A minibinder against a DUF6950 protein

The target was a DUF6950 domain-containing protein from Sphingomonadaceae, or possibly one domain of it: MARLLTPAAACSSDAVAHELRHWSTLPFVDGETDCGLSVIAYVERVSGRVLTPRPRYAGKLGGQRFLKRRGGFVAFGDWALGQLGCARCAQPVRGDVGLVDLPGSGLTASLCLGMTAMSDQPWWAARAHFEVMVTAQVPVAAWRVEGDVQCLKP

The starting binder, and our first baseline, had 66 residues and three helices: MSEEERRERRRIPVEALLEFFDDLQKAKSKEEKKEAFEKFFDKLKEAGFKKAVRYFKKLYKKFLNQ

Modelled complex:
């Protein structure tokens, strides 16, 4: 029987850190690298699954209409993330994803950074037009991301 | 501004955030957590991200009142 190896991924080199660095290399483009599609792409990379059919829309208004036709962002998240193997969860942890309600932006797809001893709320990072937005709050919805973090090379 | 300059401006806050989160996870006292916030603010201020500093100062005030 093979001995189980302890995962060793550090916060500075885990899947979350790699994704945030990846976001920094890309411009924000509605319909390609916006908040929702960036989170979907992250889950695809970690899970090894592919969302089919690929969401297609153009511009911010196109994205808003797309989500409306899907019953809203939470319902779209249930469909998209469910296909990628993610179930709703009540206590998100680092590496999970969710929807947070940001001032000025509304519902925003976000990556959970985890909790710390100093905060009783999970921290969230979201891709925005010119920067990564960060907040510590209760999410509107969250999904457990299943994946092999141990397969990420440092 | 060039593409490389735009990329660097996106990279700086991400690296500061990652370091900040590591510092908070290692901190054993409220003083060490305060030092982590102050270092994070300094990195953002030095790079010209004044709006981000204002936002995170609200979180810092919330933390101080816990």
């Amino acid at each position: 029987m093979a001995r189980l190896l302890t995962p060793a991924a550090a916060c500075s080199s885990d899947a979350v850190a790699h994704e945030l660095r990846h976001w920094s290399t890309l411009p924000f483009v509605d319909g390609e690298t916006d908040c929702g599609l960036s989170v979907i792409a992250y889950v695809e990379r970690v899970s090894g699954r592919v969302l089919t059919p690929r969401p297609r829309y153009a511009g911010k208004l196109g994205g808003q209409r797309f989500l409306k036709r899907r019953g809203g962002f939470v319902a779209f998240g249930d469909w998209a993330l469910g296909q990628l193997g993610c179930a709703r969860c009540a206590q998100p942890v680092r590496g999970d994803v969710g929807l947070v309600d940001l001032p000025g932006s509304g519902l925003t797809a976000s990556l959970c950074l985890g909790m710390t001893a100093m905060s009783d709320q999970p921290w969230w990072a979201a891709r925005a037009h010119f920067e990564v937005m960060v907040t510590a709050q209760v999410p509107v919805a969250a999904w457990r991301v299943e994946g092999d973090v141990q397969c990420l090379k440092p | 501004m060039s593409e490389e300059e735009r990329r660097e401006r996106r990279r700086i806050p991400v690296e500061a955030l990652l370091e900040f989160f590591d510092d908070l996870q290692k901190a054993k006292s409220k003083e060490e957590k305060k030092e982590a916030f102050e270092k994070f603010f300094d990195k953002l201020k030095e790079a010209g991200f004044k709006k981000a500093v204002r936002y995170f100062k609200k979180l810092y005030k919330k933390f101080l009142n816990q």

Every structure here was computed, and every effect on binding was estimated from a predicted interface rather than measured.

Let's begin with the site. On one side lay a target helix carrying A17, L20, R21, S24 and T25. Next came the target's strands, with V132, V134, T135, L113 and W123, and then a loop bearing T116 and M118. The binder's first helix ran across all three regions, its second met the loop, and its third reached both strands and loop. Each variant was made from the baseline, the best design up to that point, and compared with it.

1. We start with R11->H and Q66->Y. In the binder's first helix, R11 grazed target S24, while Q66, at the chain's end, grazed target M118. With both swaps engineered in, the target was predicted to find the binder a looser partner. H11 met target M133, but the binder shifted and its R10 lost hydrogen bonds to the backbone of target S24 and L26. That loss may explain the result, though neither swap was isolated. The baseline stayed.

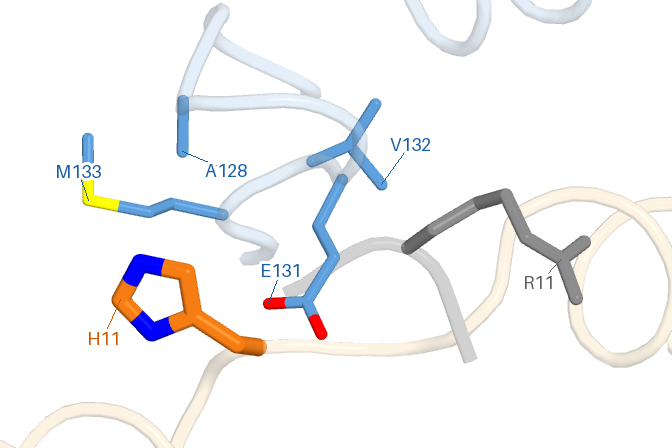
R11->H near target A128, E131, V132 and M133, with the old binder laid onto the new pose, the old side chain gray, the new one orange and target residues blue. The close-ups each come from a single predicted structure, whose polar contacts are dashed; the description keeps to bonds found in a majority of the models.

2. Next came V14->R, at a first-helix valine nestled among target L20, R21, S24 and V132. Binding dropped, per the model. Of those neighbours the arginine kept only S24 and V132, and the binder moved, reaching target P103 and G104 but giving up R10's backbone hydrogen bonds. A long, charged side chain probably did not fit where the compact valine had.

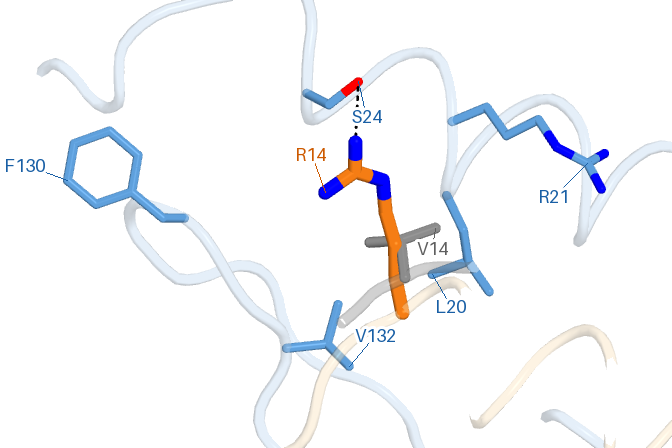
V14->R with target L20, R21, S24, F130 and V132.

3. One helical turn along, L18->Y replaced a leucine resting against target A17 and R21. This swap was expected to lower affinity sharply. The binder could no longer be placed with confidence, so there were no new contacts to trust. One plausible reading is that a rigid aromatic ring needed more room than the facing helices allowed.

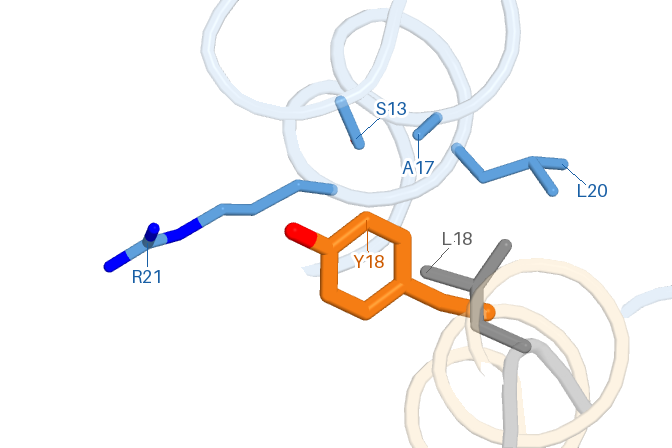
L18->Y with target S13, A17, L20 and R21.

4. F21->I changed a first-helix residue whose ring lay against target L113, T116 and W123. According to the prediction, this variant bound worse than the baseline. Isoleucine reached only target L113, and binder Y55 lost its hydrogen bond and packing with target T135. The shorter, branched side chain apparently could not span the patch as a flat ring did.

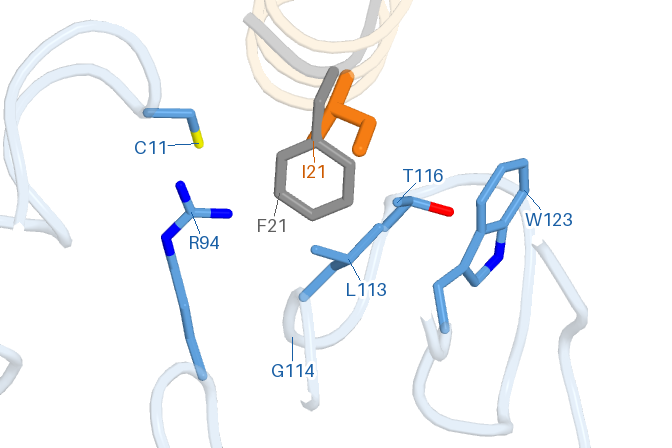
F21->I with target L113, G114, T116 and W123.

5. Q66->S altered the binder's last residue, which only brushed target M118. The target was predicted to find this an essentially unchanged partner, so the baseline stayed. Serine made no lasting contact, and target M118 traded binder K33 and F63 for F20. The terminal side chain seemed to contribute little.

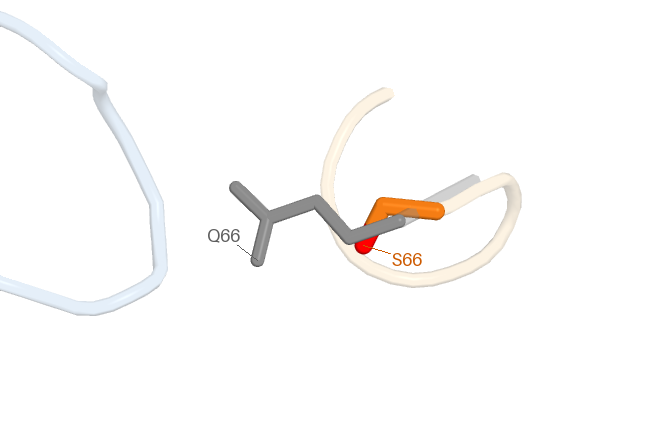
Q66->S, with the old binder laid onto the new pose and no target residue close enough to draw.

6. Q25->R came late in the first helix, where glutamine skimmed target C11. Modelled binding held steady, and the swap was not kept. Arginine made only glancing contact with target A9, A10 and C11, none of which offered a negative side chain to reward its charge.

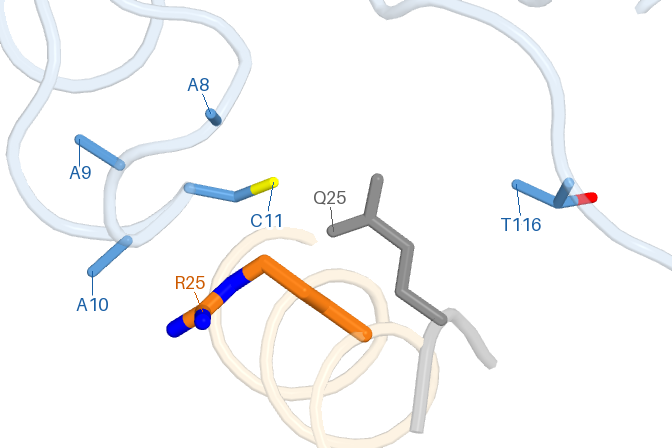
Q25->R with target A8, A9, A10, C11 and T116.

7. L18->F and D22->R arrived together in the first helix. The leucine had leaned on target A17 and R21, and the aspartate had just reached target C11 and S12. The pair was expected to lower affinity greatly, and no reliable binding arrangement emerged. The echo of L18->Y suggested trouble with a ring at position 18, but the charge reversal could also have contributed.

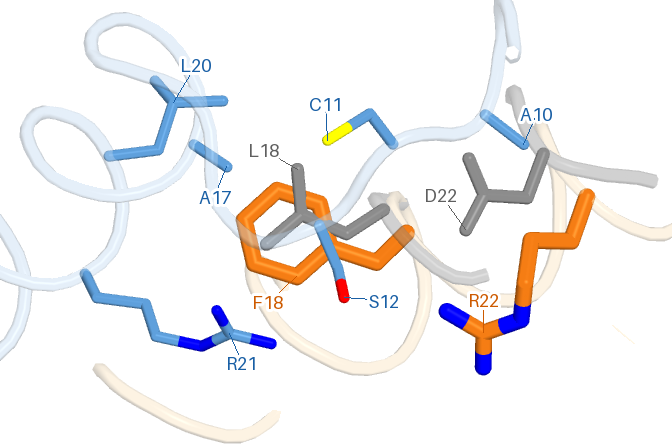
L18->F and D22->R with target C11, S12, A17, L20 and R21.

8. Q66->V brought us back to the terminal glutamine and its faint contact with target M118. According to the prediction, this variant bound about as well as the baseline, which remained the starting design. Valine found no stable partner. Binder L59 gained target A136, while binder L24 lost target M118. Polar or hydrophobic, this residue probably sat too far out to matter.

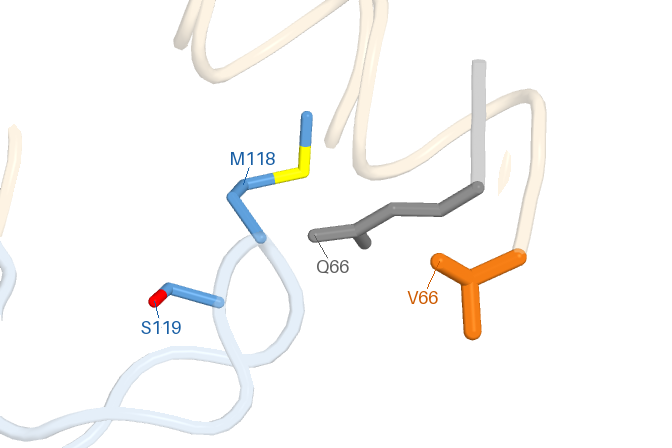
Q66->V with target M118 and S119.

9. Now consider P13->N with Q25->K, both in the first helix. The proline had no consistent target contact, and the glutamine lightly touched target C11. With these swaps, the target was predicted to find the binder a tighter partner, and this became the baseline. N13 lay against target E131 and hydrogen-bonded to the backbone of target V132, while K25 only brushed target M115 and T116. Binder L17 also gained target V132, and binder F49 and A52 gained target E131. An asparagine amide can pair with exposed strand backbone, and removing a proline generally favors a helix. N13 was therefore the likelier contributor, though no variant separated the two.

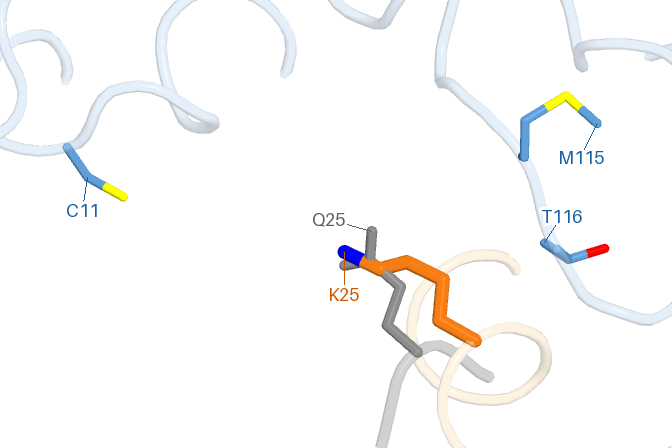
Q25->K with target C11, M115 and T116.

10. In the second helix, F37->L replaced a ring that touched target M118. Binding stayed about level, per the model, and F37 was retained. Leucine lost steady contact with the target, while binder Y60 picked up target W123. The ring's contact seemed dispensable, or was perhaps compensated for.

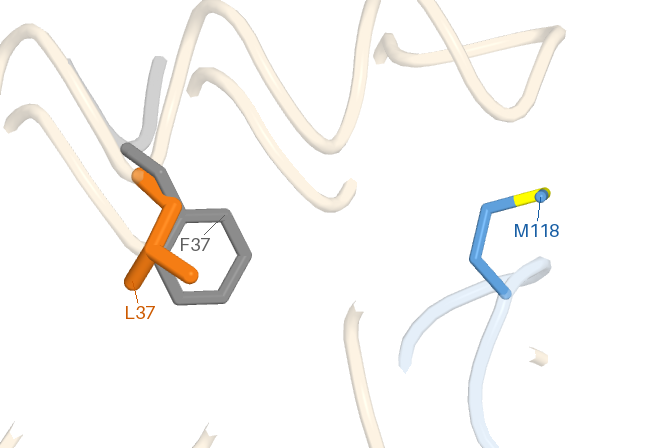
F37->L with target M118.

11. F21->H was paired with F63->V. Binder F21 covered target L113, G114, T116 and W123, and F63, in the third helix, met target M118, S119 and W123. Together the swaps were expected to leave affinity intact, and neither was carried forward. H21 still reached target L113, T116 and W123, whereas V63 kept only W123. Set beside the isoleucine result, this suggested that a flat ring mattered more at position 21 than hydrophobicity alone, although the baseline differed and a second swap was present.

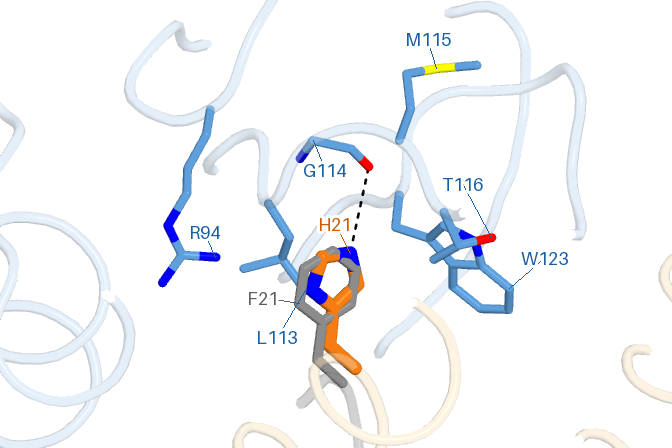
F21->H with target L113, G114, M115, T116 and W123.

12. Then came R10->F and F49->N. Binder R10 hydrogen-bonded to the backbone of target S24 and L26, despite lying near the positive target R127, and F49, in a binder loop, touched target E131. According to the prediction, this variant bound worse than the baseline. F10 met target W23, S24, F130, E131 and V132, but N49 disengaged, the binder shifted, and its N13 lost the hydrogen bond to target V132. The new packing apparently did not repay those losses, and the blame could not be divided.

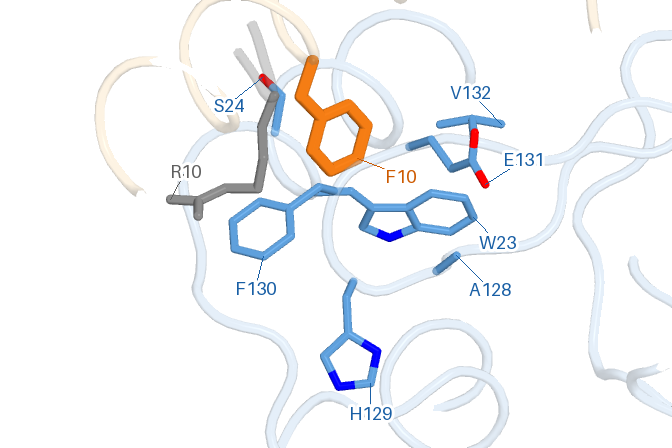
R10->F with target W23, S24, F130, E131 and V132.

13. R7->G and E15->K both changed the first helix, where R7 rested on target T25 and E15 formed a salt bridge with target R21. The target was predicted to find this binder a looser partner. G7 scarcely reached target S24, K15 had no regular partner, and the binder moved. Lysine put a positive charge near the target's arginine, and glycine tends to loosen helices, so either swap could have been responsible.

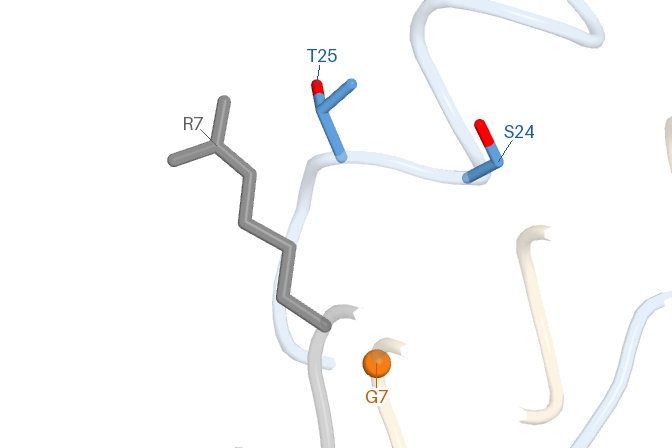
R7->G with target S24 and T25.

14. V14->H revisited the binder valine, which in this baseline touched target L20, R21 and S24. Modelled binding fell steeply. Histidine contacted target L20, W23, S24 and V132, but binder E15 lost its salt bridge to target R21, and binder F21 lost target G114 and T116. Making room for the ring probably disturbed contacts farther along the helix.

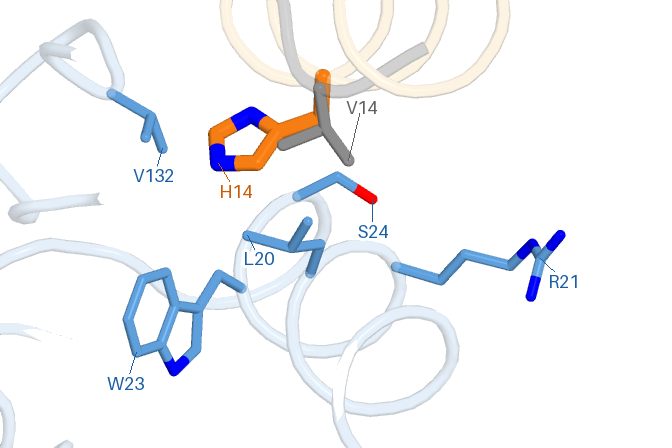
V14->H with target L20, R21, W23, S24 and V132.

15. V14->L came with Q66->V, changing the valine against target L20, R21 and S24 and the glutamine at the fringe of target M118. The pair was expected to lower affinity substantially. L14 kept the valine's neighbours and V66 had no firm contact, but binder L18 came away from target A17 and L20. Because Q66->V alone had been neutral on the earlier baseline, suspicion fell on L14. Even one extra carbon may have propped the helices apart.

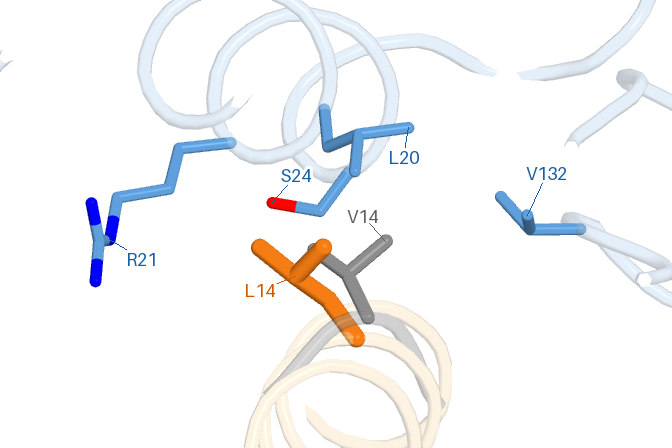
V14->L with target L20, R21, S24 and V132.

16. F63->M replaced the third-helix ring lying against target M118, S119 and W123. According to the prediction, this variant bound better than the baseline, and it took over that role. Methionine retained target M118 and W123 but not S119, and binder L18 lost target L20. The contacts alone did not explain the gain. Perhaps a long, flexible side chain settled here more comfortably than a rigid ring or a short valine.

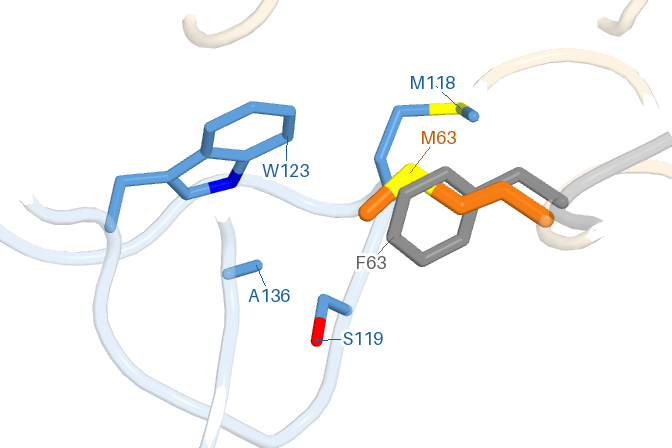
F63->M with target M118, S119, W123 and A136.

17. L24->N was combined with Y55->L. In the first helix, L24 touched target T116 and W123. In the third, Y55 lay against target P103 and M133 and hydrogen-bonded to target T135. The target was predicted to find this a much looser partner. N24 hydrogen-bonded to target T116 and met M118 but left W123, while L55 kept only target M133. The new polar bond probably could not offset the lost packing and tyrosine hydroxyl, though neither swap was tested alone.

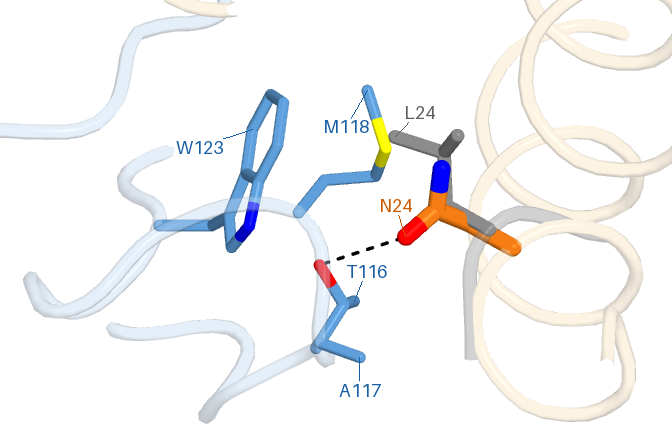
L24->N with target T116, A117, M118 and W123.

18. K51->R changed a third-helix lysine with no persistent target contact. Binding held steady, per the model, and the baseline stood. Arginine just grazed target F130, presumably too lightly to matter.

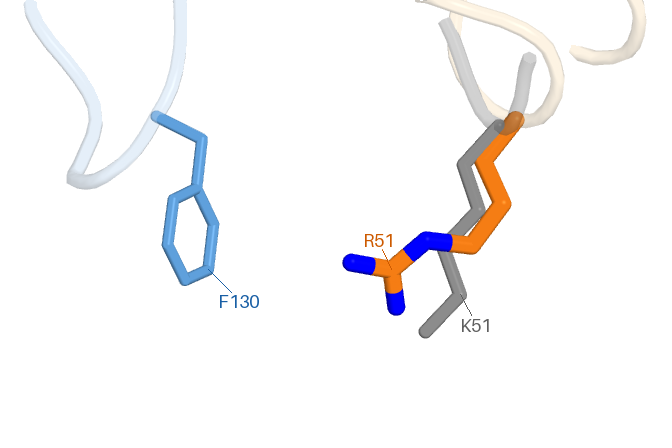
K51->R with target F130.

19. K62->R made the same exchange farther along that helix, at another lysine without a settled target partner. It was expected to leave affinity intact and was not adopted. The arginine also stayed unengaged, so the target probably saw little difference.

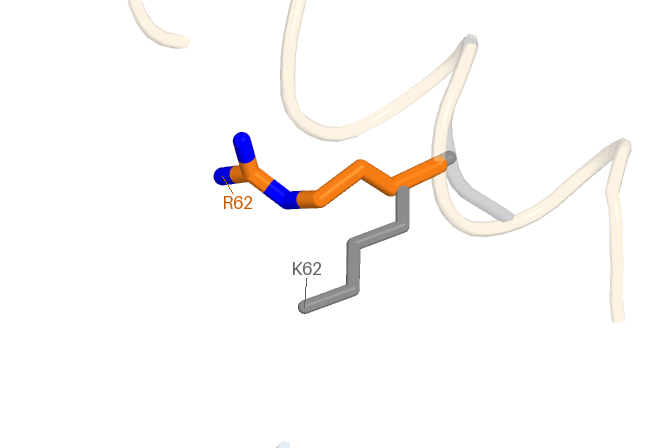
K62->R, with no target residue close enough to draw.

The best design overall was variant 16, carrying P13->N, Q25->K and F63->M. Its interface was modelled with confidence, and it was predicted to bind far better than the start.

Here is its sequence: MSEEERRERRRINVEALLEFFDDLKKAKSKEEKKEAFEKFFDKLKEAGFKKAVRYFKKLYKKMLNQ

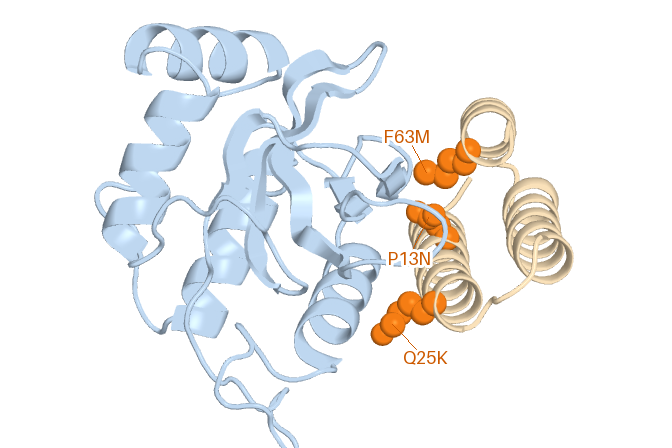
The whole final complex, with the target pale blue, the binder pale orange and the side chains that differ from the start as orange spheres.

So what did this target want from a binder? Against the target's helix, the predictions favored a close fit, with compact valine at binder position 14 and leucine at 18. Around that core they favored polar anchors: binder R10 for the backbone of target S24 and L26, binder E15 for target R21, and binder N13 for the backbone of target V132. The swaps at those anchors all came in pairs, so their individual roles remained inferences.

Across the target's strands and loop, the predictions favored a flat ring at binder position 21, and methionine at 63 beside target M118 and W123. They also supported keeping binder L24 and Y55, at least as a pair, for hydrophobic packing and a hydrogen bond to target T135. Binder positions 25, 37, 51, 62 and 66 tolerated the single swaps tried.

The predictions argued against anything larger than valine at binder position 14, a ring at 18, or a short, branched side chain at 21. More tentatively, they argued against reversing the charge at 15, or trading the hydrogen bonds at 10 for hydrophobic bulk.